The binder covers a mostly helical surface toward the C-terminal end of Cse2/CasB, a type I-E CRISPR-associated protein from Acetobacteraceae. Valine, leucine and aromatic side chains lie among arginines and acidic residues on this surface, and a long loop leads across it to a helix near the end of the chain. All structures and binding outcomes described here are computed predictions, and none has been measured in an experiment.

Target sequence: MSGHHAGIVASKARSWWRALQPDPARGEPGDRAALAKLRRCGSVIDVLFEPAAQSLARSCGARGDDELARIALVAGVLAHVRADRSGLRVARQIGPVDATDGATALCKPVRFRRLLDMAEFDDCLRGFRRLVALADAEMNVRDLAESVFLWPRPDGRDSAAADRVRVRWVYEYWNAGEPEGDMPSDQVHDSVEELQS

Starting design, a minibinder of 89 residues: MSERAAERLVRIFRELREEPPLPGESPKDFFFRKLFRALMRAMEEGDEEGLRDLIKVARVLERVPESEFREALERLERAVERRLRELRR

Here is the predicted structure of the unmutated complex.
Amino acid sequence: MSGHHAGIVASKARSWWRALQPDPARGEPGDRAALAKLRRCGSVIDVLFEPAAQSLARSCGARGDDELARIALVAGVLAHVRADRSGLRVARQIGPVDATDGATALCKPVRFRRLLDMAEFDDCLRGFRRLVALADAEMNVRDLAESVFLWPRPDGRDSAAADRVRVRWVYEYWNAGEPEGDMPSDQVHDSVEELQS
Amino acid sequence: MSERAAERLVRIFRELREEPPLPGESPKDFFFRKLFRALMRAMEEGDEEGLRDLIKVARVLERVPESEFREALERLERAVERRLRELRR
């Protein structure tokens, strides 16, 4: 399964999620019935049969049962988000503001490790819904969608994409209190040598 | 870089040489799959310094394009081996 598709899915999922939300300022009622049905689904299979989830899968160009299940998982999790926090990545939002004190984290380190260990679709559905609840239903919708899409490792199958998203979350979680800085790409080679210090 | 982080990286380099990648897995994807396992072990063992060091490695290498990744990895391996020699004097 290719990880590059996840960016397309994340963008489509954010647009889909926004269209479902009520927006009184623009006179848009959203679709509260669709949200309510998605929120009541207790499994990825139940989500997959909802018309709203099928609509997302079509817009993403989903191919095959695996991608359909991943998109249903995204729909089931995003239905619990009520506000988009686009300025902050999810793992940074939930990590400790003081990296030396795990008690400062919204999602404590033991719980975070359990999330990293979740592999099966329905475990991921429950685990990410609980994470959204911890954050008072306010999270970066695009980042959450992309991460959740990549997260499952069903039947214990190895997945490079699933491992890479987990590495990114570990990095962001433990750097939640640090300024977001990128090194310019032209400095990459020198940065490799700096790792020895 | 702590001695334990360097030892964890040496283990990764050994595994990359001794094990086949998954079908279609690029060198960068293969390394990051092994790095994830090392991160999980460091967390389980309570190795906070090693975890921070491995996170720095992840940050640097994630930005390296696939076409340059083998060379970057070789440079990292030489740097890690040099660091281990320094730490053990």

Binder helix 2 lies against target R113, L116 and the stretch from D158 to V170. Helix 3 meets target Y171 and W174 and reaches S191 and L195, while helix 4 follows the target from H189 to Q196. Each mutant is made from the best design so far and compared with it, and every change is in the binder.

The first mutant is F36M+R63M. In the starting design, F36 on helix 2 rests against target D163, R166 and V167, and R63 on helix 3 touches target D182 and M183. The pair is predicted to be very harmful. The model cannot place this binder reliably, and the cause could be the loss of the ring, the loss of a positive charge beside an acidic loop, or both.

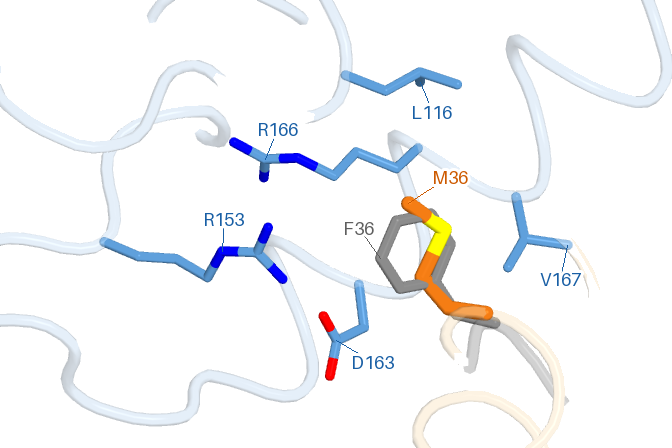
F36M with target L116, R153, D163, R166 and V167, showing the old side chain in gray, the new one in orange and the target's residues in blue. The close-ups each come from a single predicted structure, whose polar contacts are dashed; the text counts only contacts that most of the models share.

M1I+E68S alters the binder's first residue, which touches target L195, and a helix 4 glutamate that has no consistent partner on the target. By the model, this mutant is far less likely to bind. No dependable complex emerges, and the sparse contacts of the old residues do not explain so large an effect.

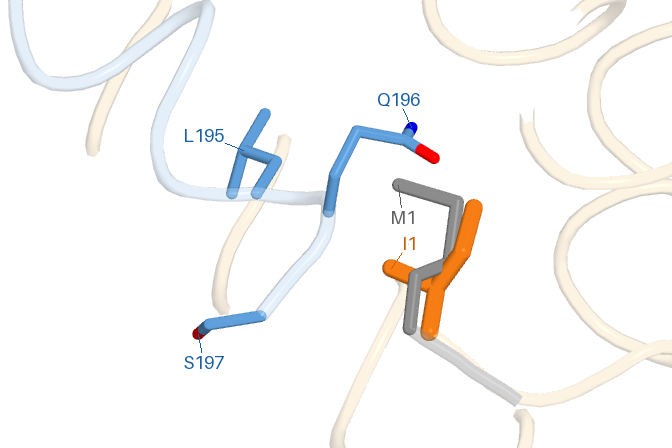
M1I beside target L195, Q196 and S197.

F36W enlarges the aromatic ring that sits against target D163, R166 and V167. This change is expected to hurt badly, and it leaves the binder's position uncertain. Since nothing else changes, a reasonable inference is that tryptophan is too bulky for the space along this target helix.

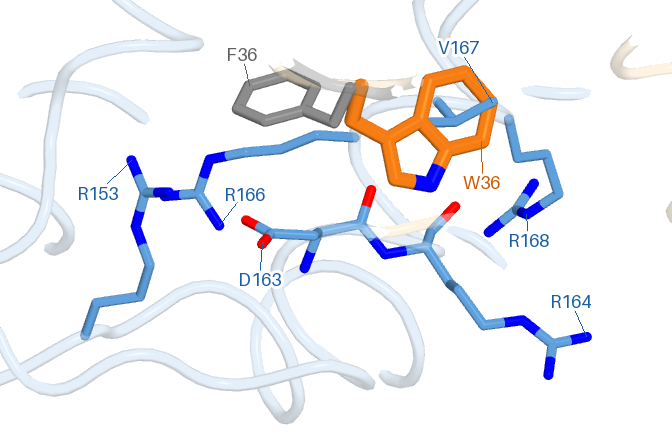
F36W laid onto the earlier design's pose, with target R153, D163, R164, R166, V167 and R168.

In R59K+L76R, the helix 3 arginine lying on target Y171 becomes lysine, and the helix 4 leucine against target V192 becomes arginine. The model rates binding as much less likely and settles on no clear arrangement. Putting a charge against a valine is the more obvious suspect, although lysine may also cover the tyrosine ring less well than arginine does.

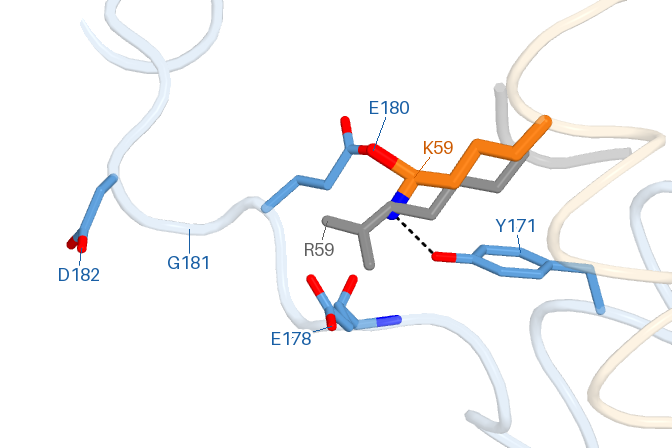
R59K near target Y171, E178, E180, G181 and D182.

D29Y+M40D changes two sites on helix 2. D29 touches target A160 and forms a salt bridge with R164, while M40 leans on target R113 and L116. Together the changes are predicted to be strongly harmful, with no trustworthy placement of the binder. Either could be responsible, since tyrosine gives up the charge pair and aspartate is a short, charged substitute for a nonpolar contact.

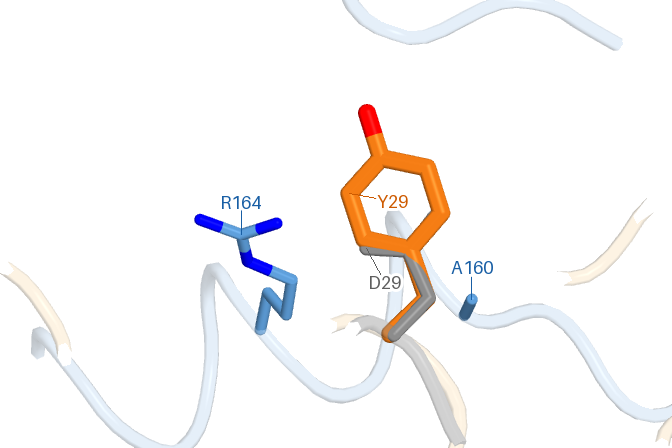
D29Y overlaid on the earlier design's pose, with target A160 and R164.

V60E+A72Y replaces a helix 3 valine that touches target S191 and a helix 4 alanine without a lasting target contact. This mutant is expected to hurt. Its predicted complex is too uncertain to read contacts from, but a partly buried glutamate or a crowded tyrosine could each account for the result.

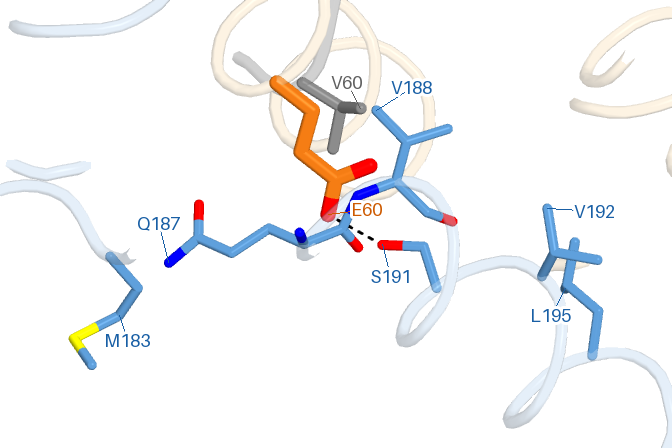
V60E among target M183, Q187, V188, S191, V192 and L195.

F36L+A79V exchanges the ring against target D163, R166 and V167 for leucine, and enlarges the helix 4 alanine that touches target Q196. The combination is predicted to be helpful, and both changes are carried forward. L36 keeps the partners of the phenylalanine, while V79 reaches target V192 and E193 as well as Q196. Elsewhere, binder M43 comes against target R113 and binder R82 against Q196. Binder R37 loses its salt bridge to target D163, but also its closeness to the like-charged R153. An easier fit at position 36 and fuller packing at 79 are both plausible, and this mutant does not separate them.

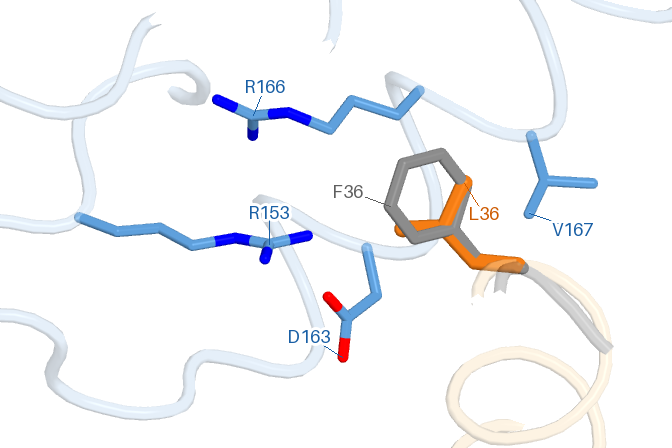
F36L with target R153, D163, R166 and V167.

R82M takes away a helix 4 arginine that forms a salt bridge with target E193 and lies against Q196, hydrogen bonding to it. By the model, the mutant is less likely to bind than the best design so far. Methionine only grazes Q196, which suggests that a long side chain is not enough here without the charged, hydrogen-bonding tip.

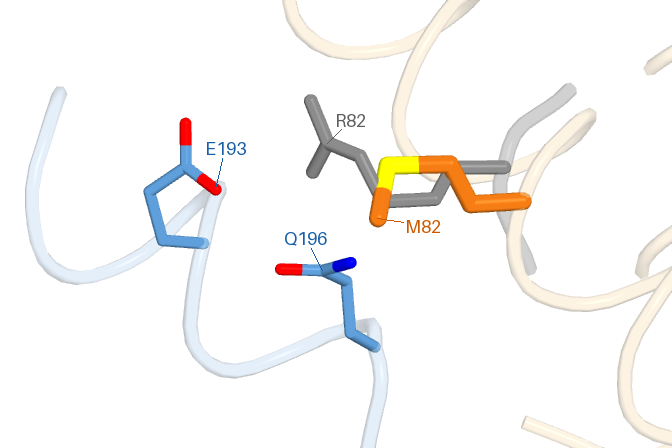
R82M beside target E193 and Q196.

D29E adds one methylene to the aspartate that touches target A160 and pairs with R164. Conservative as it looks, the change is expected to hurt severely. E29 still touches A160, but the salt bridge is gone, and binder R82 no longer rests on target Q196. The pairing with R164 appears to depend on the reach of the side chain as well as its charge.

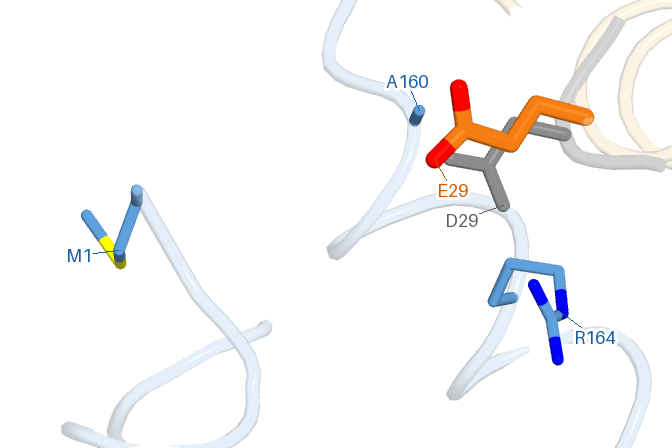
D29E with the target's M1, A160 and R164.

L35R puts arginine in place of a helix 2 leucine that makes no regular contact with the target. It is predicted to be very harmful, and the model finds no convincing way to dock the binder. Interface contacts offer no explanation, though the leucine may support the binder's own fold.

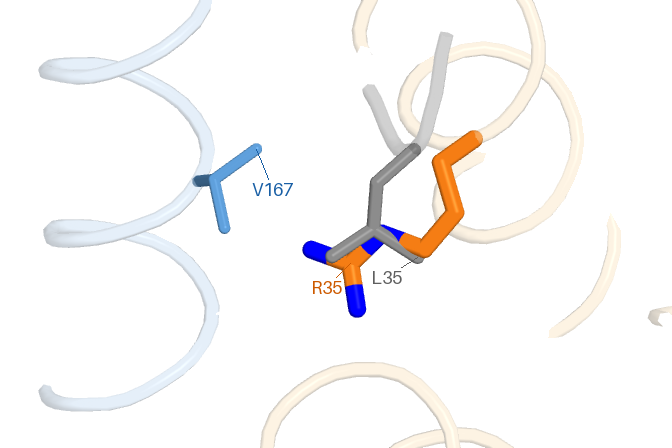
L35R and target V167.

L61Y introduces an aromatic ring on helix 3, where the leucine just brushes target V192. This mutant is more likely to bind, by the model, so L61Y joins F36L+A79V in the best design so far. Y61 itself has no stable target contact in this structure. Binder M43 gains a backbone hydrogen bond to target R113, while binder V57, V79 and R82 lose their packing against target L195, E193 and Q196, respectively. These shifts do not readily explain the gain, which may come from how the binder's helices sit together.

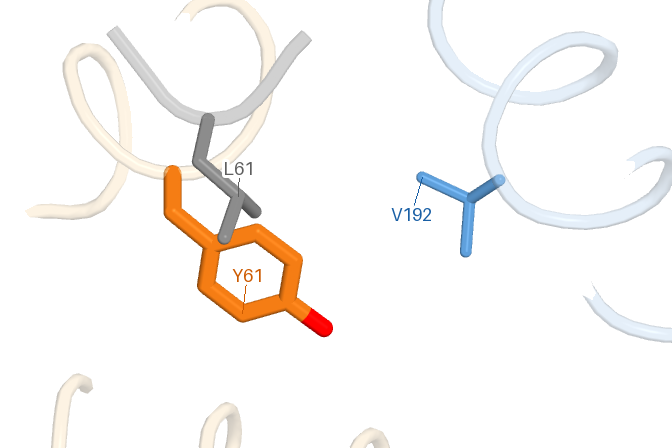
L61Y and target V192.

F32R+L36R places arginines on neighboring turns of helix 2, where F32 covers target R164 and V167 and L36 touches target D163, R166 and V167. The changes are expected to hurt greatly, and no reliable complex is predicted. They probably strip the nonpolar cover from V167 while bringing positive charge close to the target's own arginines.

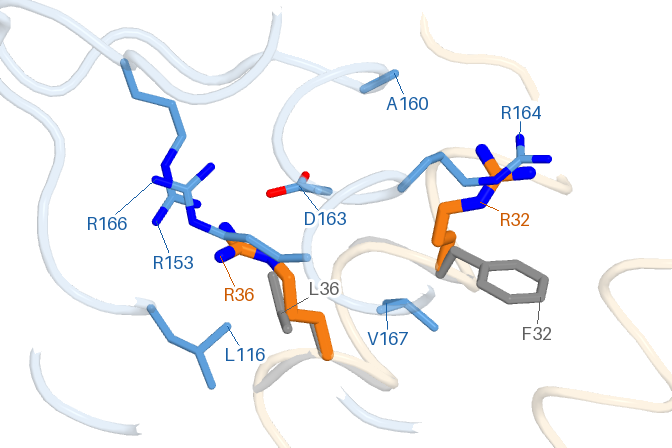
F32R+L36R laid onto the earlier design's pose, with target residues including D163, R164, R166 and V167.

E62R reverses the charge of a helix 3 glutamate that now lies against target Y171 and hydrogen bonds to it. Binding becomes far less likely, by the model, and the binder has no well-defined position. Arginine cannot accept a hydrogen bond as glutamate does, and it may be repelled by target R164, which pairs with E62 in the starting design.

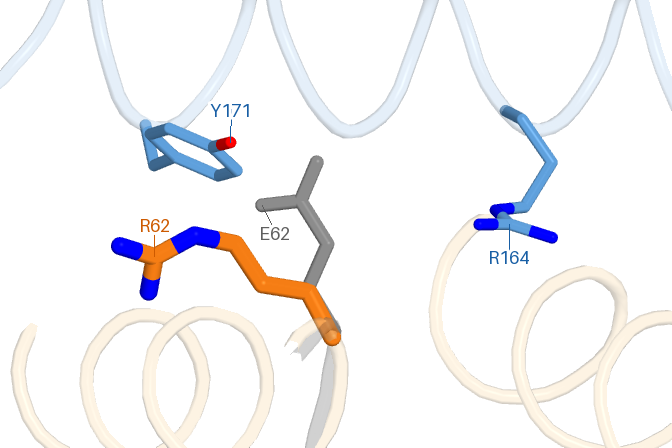
E62R overlaid on the earlier design's pose, with target R164 and Y171.

L39Q swaps the helix 2 leucine against target V167 and V170 for a polar side chain of similar size. The substitution is predicted to be highly harmful, leaving the docking unresolved. Valine side chains offer an amide no hydrogen bonds, so this patch probably needs a nonpolar partner.

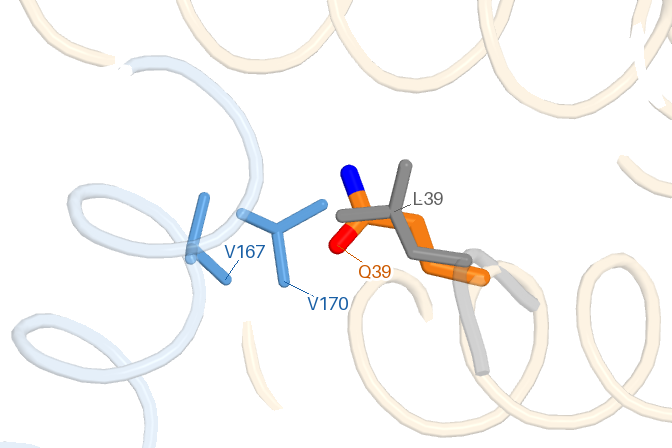
L39Q beside target V167 and V170.

L36F+E62F restores phenylalanine where leucine touches target D163, R166 and V167, and puts another in place of the glutamate bonded to target Y171. The model makes this mutant much less likely to bind and cannot position it with confidence. Because the starting design docks with F36, suspicion falls more on the loss of E62, in line with E62R, but the two changes are not tested apart here.

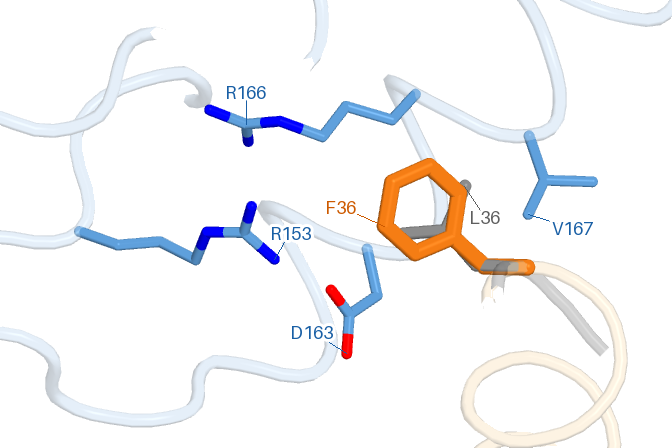
L36F with target R153, D163, R166 and V167.

R83F replaces a helix 4 arginine that hydrogen bonds to the backbone of S197, the target's C-terminal residue. It is expected to hurt. The ring makes only glancing contact with target Q196, and the backbone hydrogen bond between binder M43 and target R113 disappears. The polar end of the target chain seems better served by a hydrogen-bond donor.

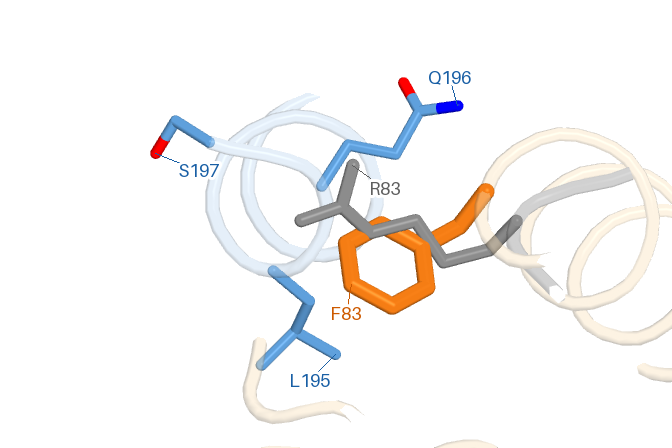
R83F near target L195, Q196 and S197.

I55A trims the helix 3 isoleucine that sits against target V170, Y171 and W174. The change is predicted to be very helpful and is kept. A55 touches only Y171, but binder K56 now meets target A176, binder K28 lies against target R164, and binder E44 forms a salt bridge with target R113. The backbone hydrogen bond from binder M43 to R113 is lost. The smaller side chain may relieve crowding by the target's aromatic rings and let the rest of the binder settle.

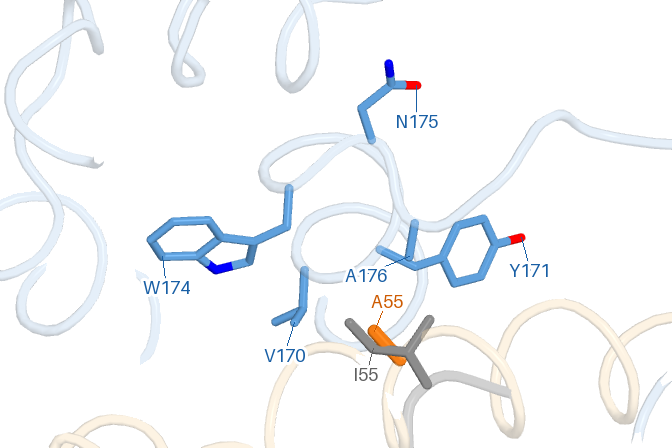
I55A with target V170, Y171, W174, N175 and A176.

The best design overall carries F36L+I55A+L61Y+A79V. By the model it is far more likely to bind than the starting design, and its interface is predicted with confidence.

Final sequence: MSERAAERLVRIFRELREEPPLPGESPKDFFFRKLLRALMRAMEEGDEEGLRDLAKVARVYERVPESEFREALERLERVVERRLRELRR

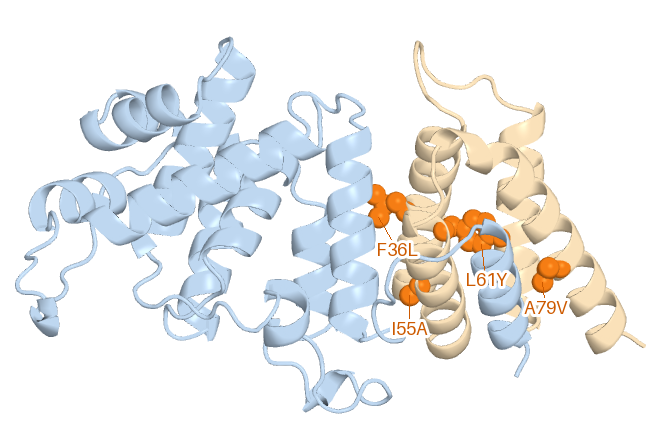
The whole final complex, with the target in pale blue, the binder in pale orange and the side chains that differ from the start as orange spheres.

For this target, the predictions favor a nonpolar face on binder helix 2, with F32, L36 and L39 around target V167, and M40 and M43 against target R113 and L116. Leucine suits position 36, although its gain comes together with valine at 79, which has no steady target contact in the final complex. Acidic residues flank this face and pair with the target's arginines: E44 with R113, and D29 with R164, where aspartate is strongly preferred to glutamate.

On helix 3, the predictions favor a small residue at 55 and a hydrogen-bonding glutamate at 62, both against target Y171. They also favor tyrosine at 61, which touches target V192 in the final complex. On helix 4, near the target's polar C-terminus, arginine does better than methionine at 82 or phenylalanine at 83. Single changes argue against tryptophan at 36, glutamine at 39, and arginine at 35 or 62. New charges at the nonpolar positions 32, 36, 40, 60 and 76 also look best avoided, though that evidence comes only from paired changes.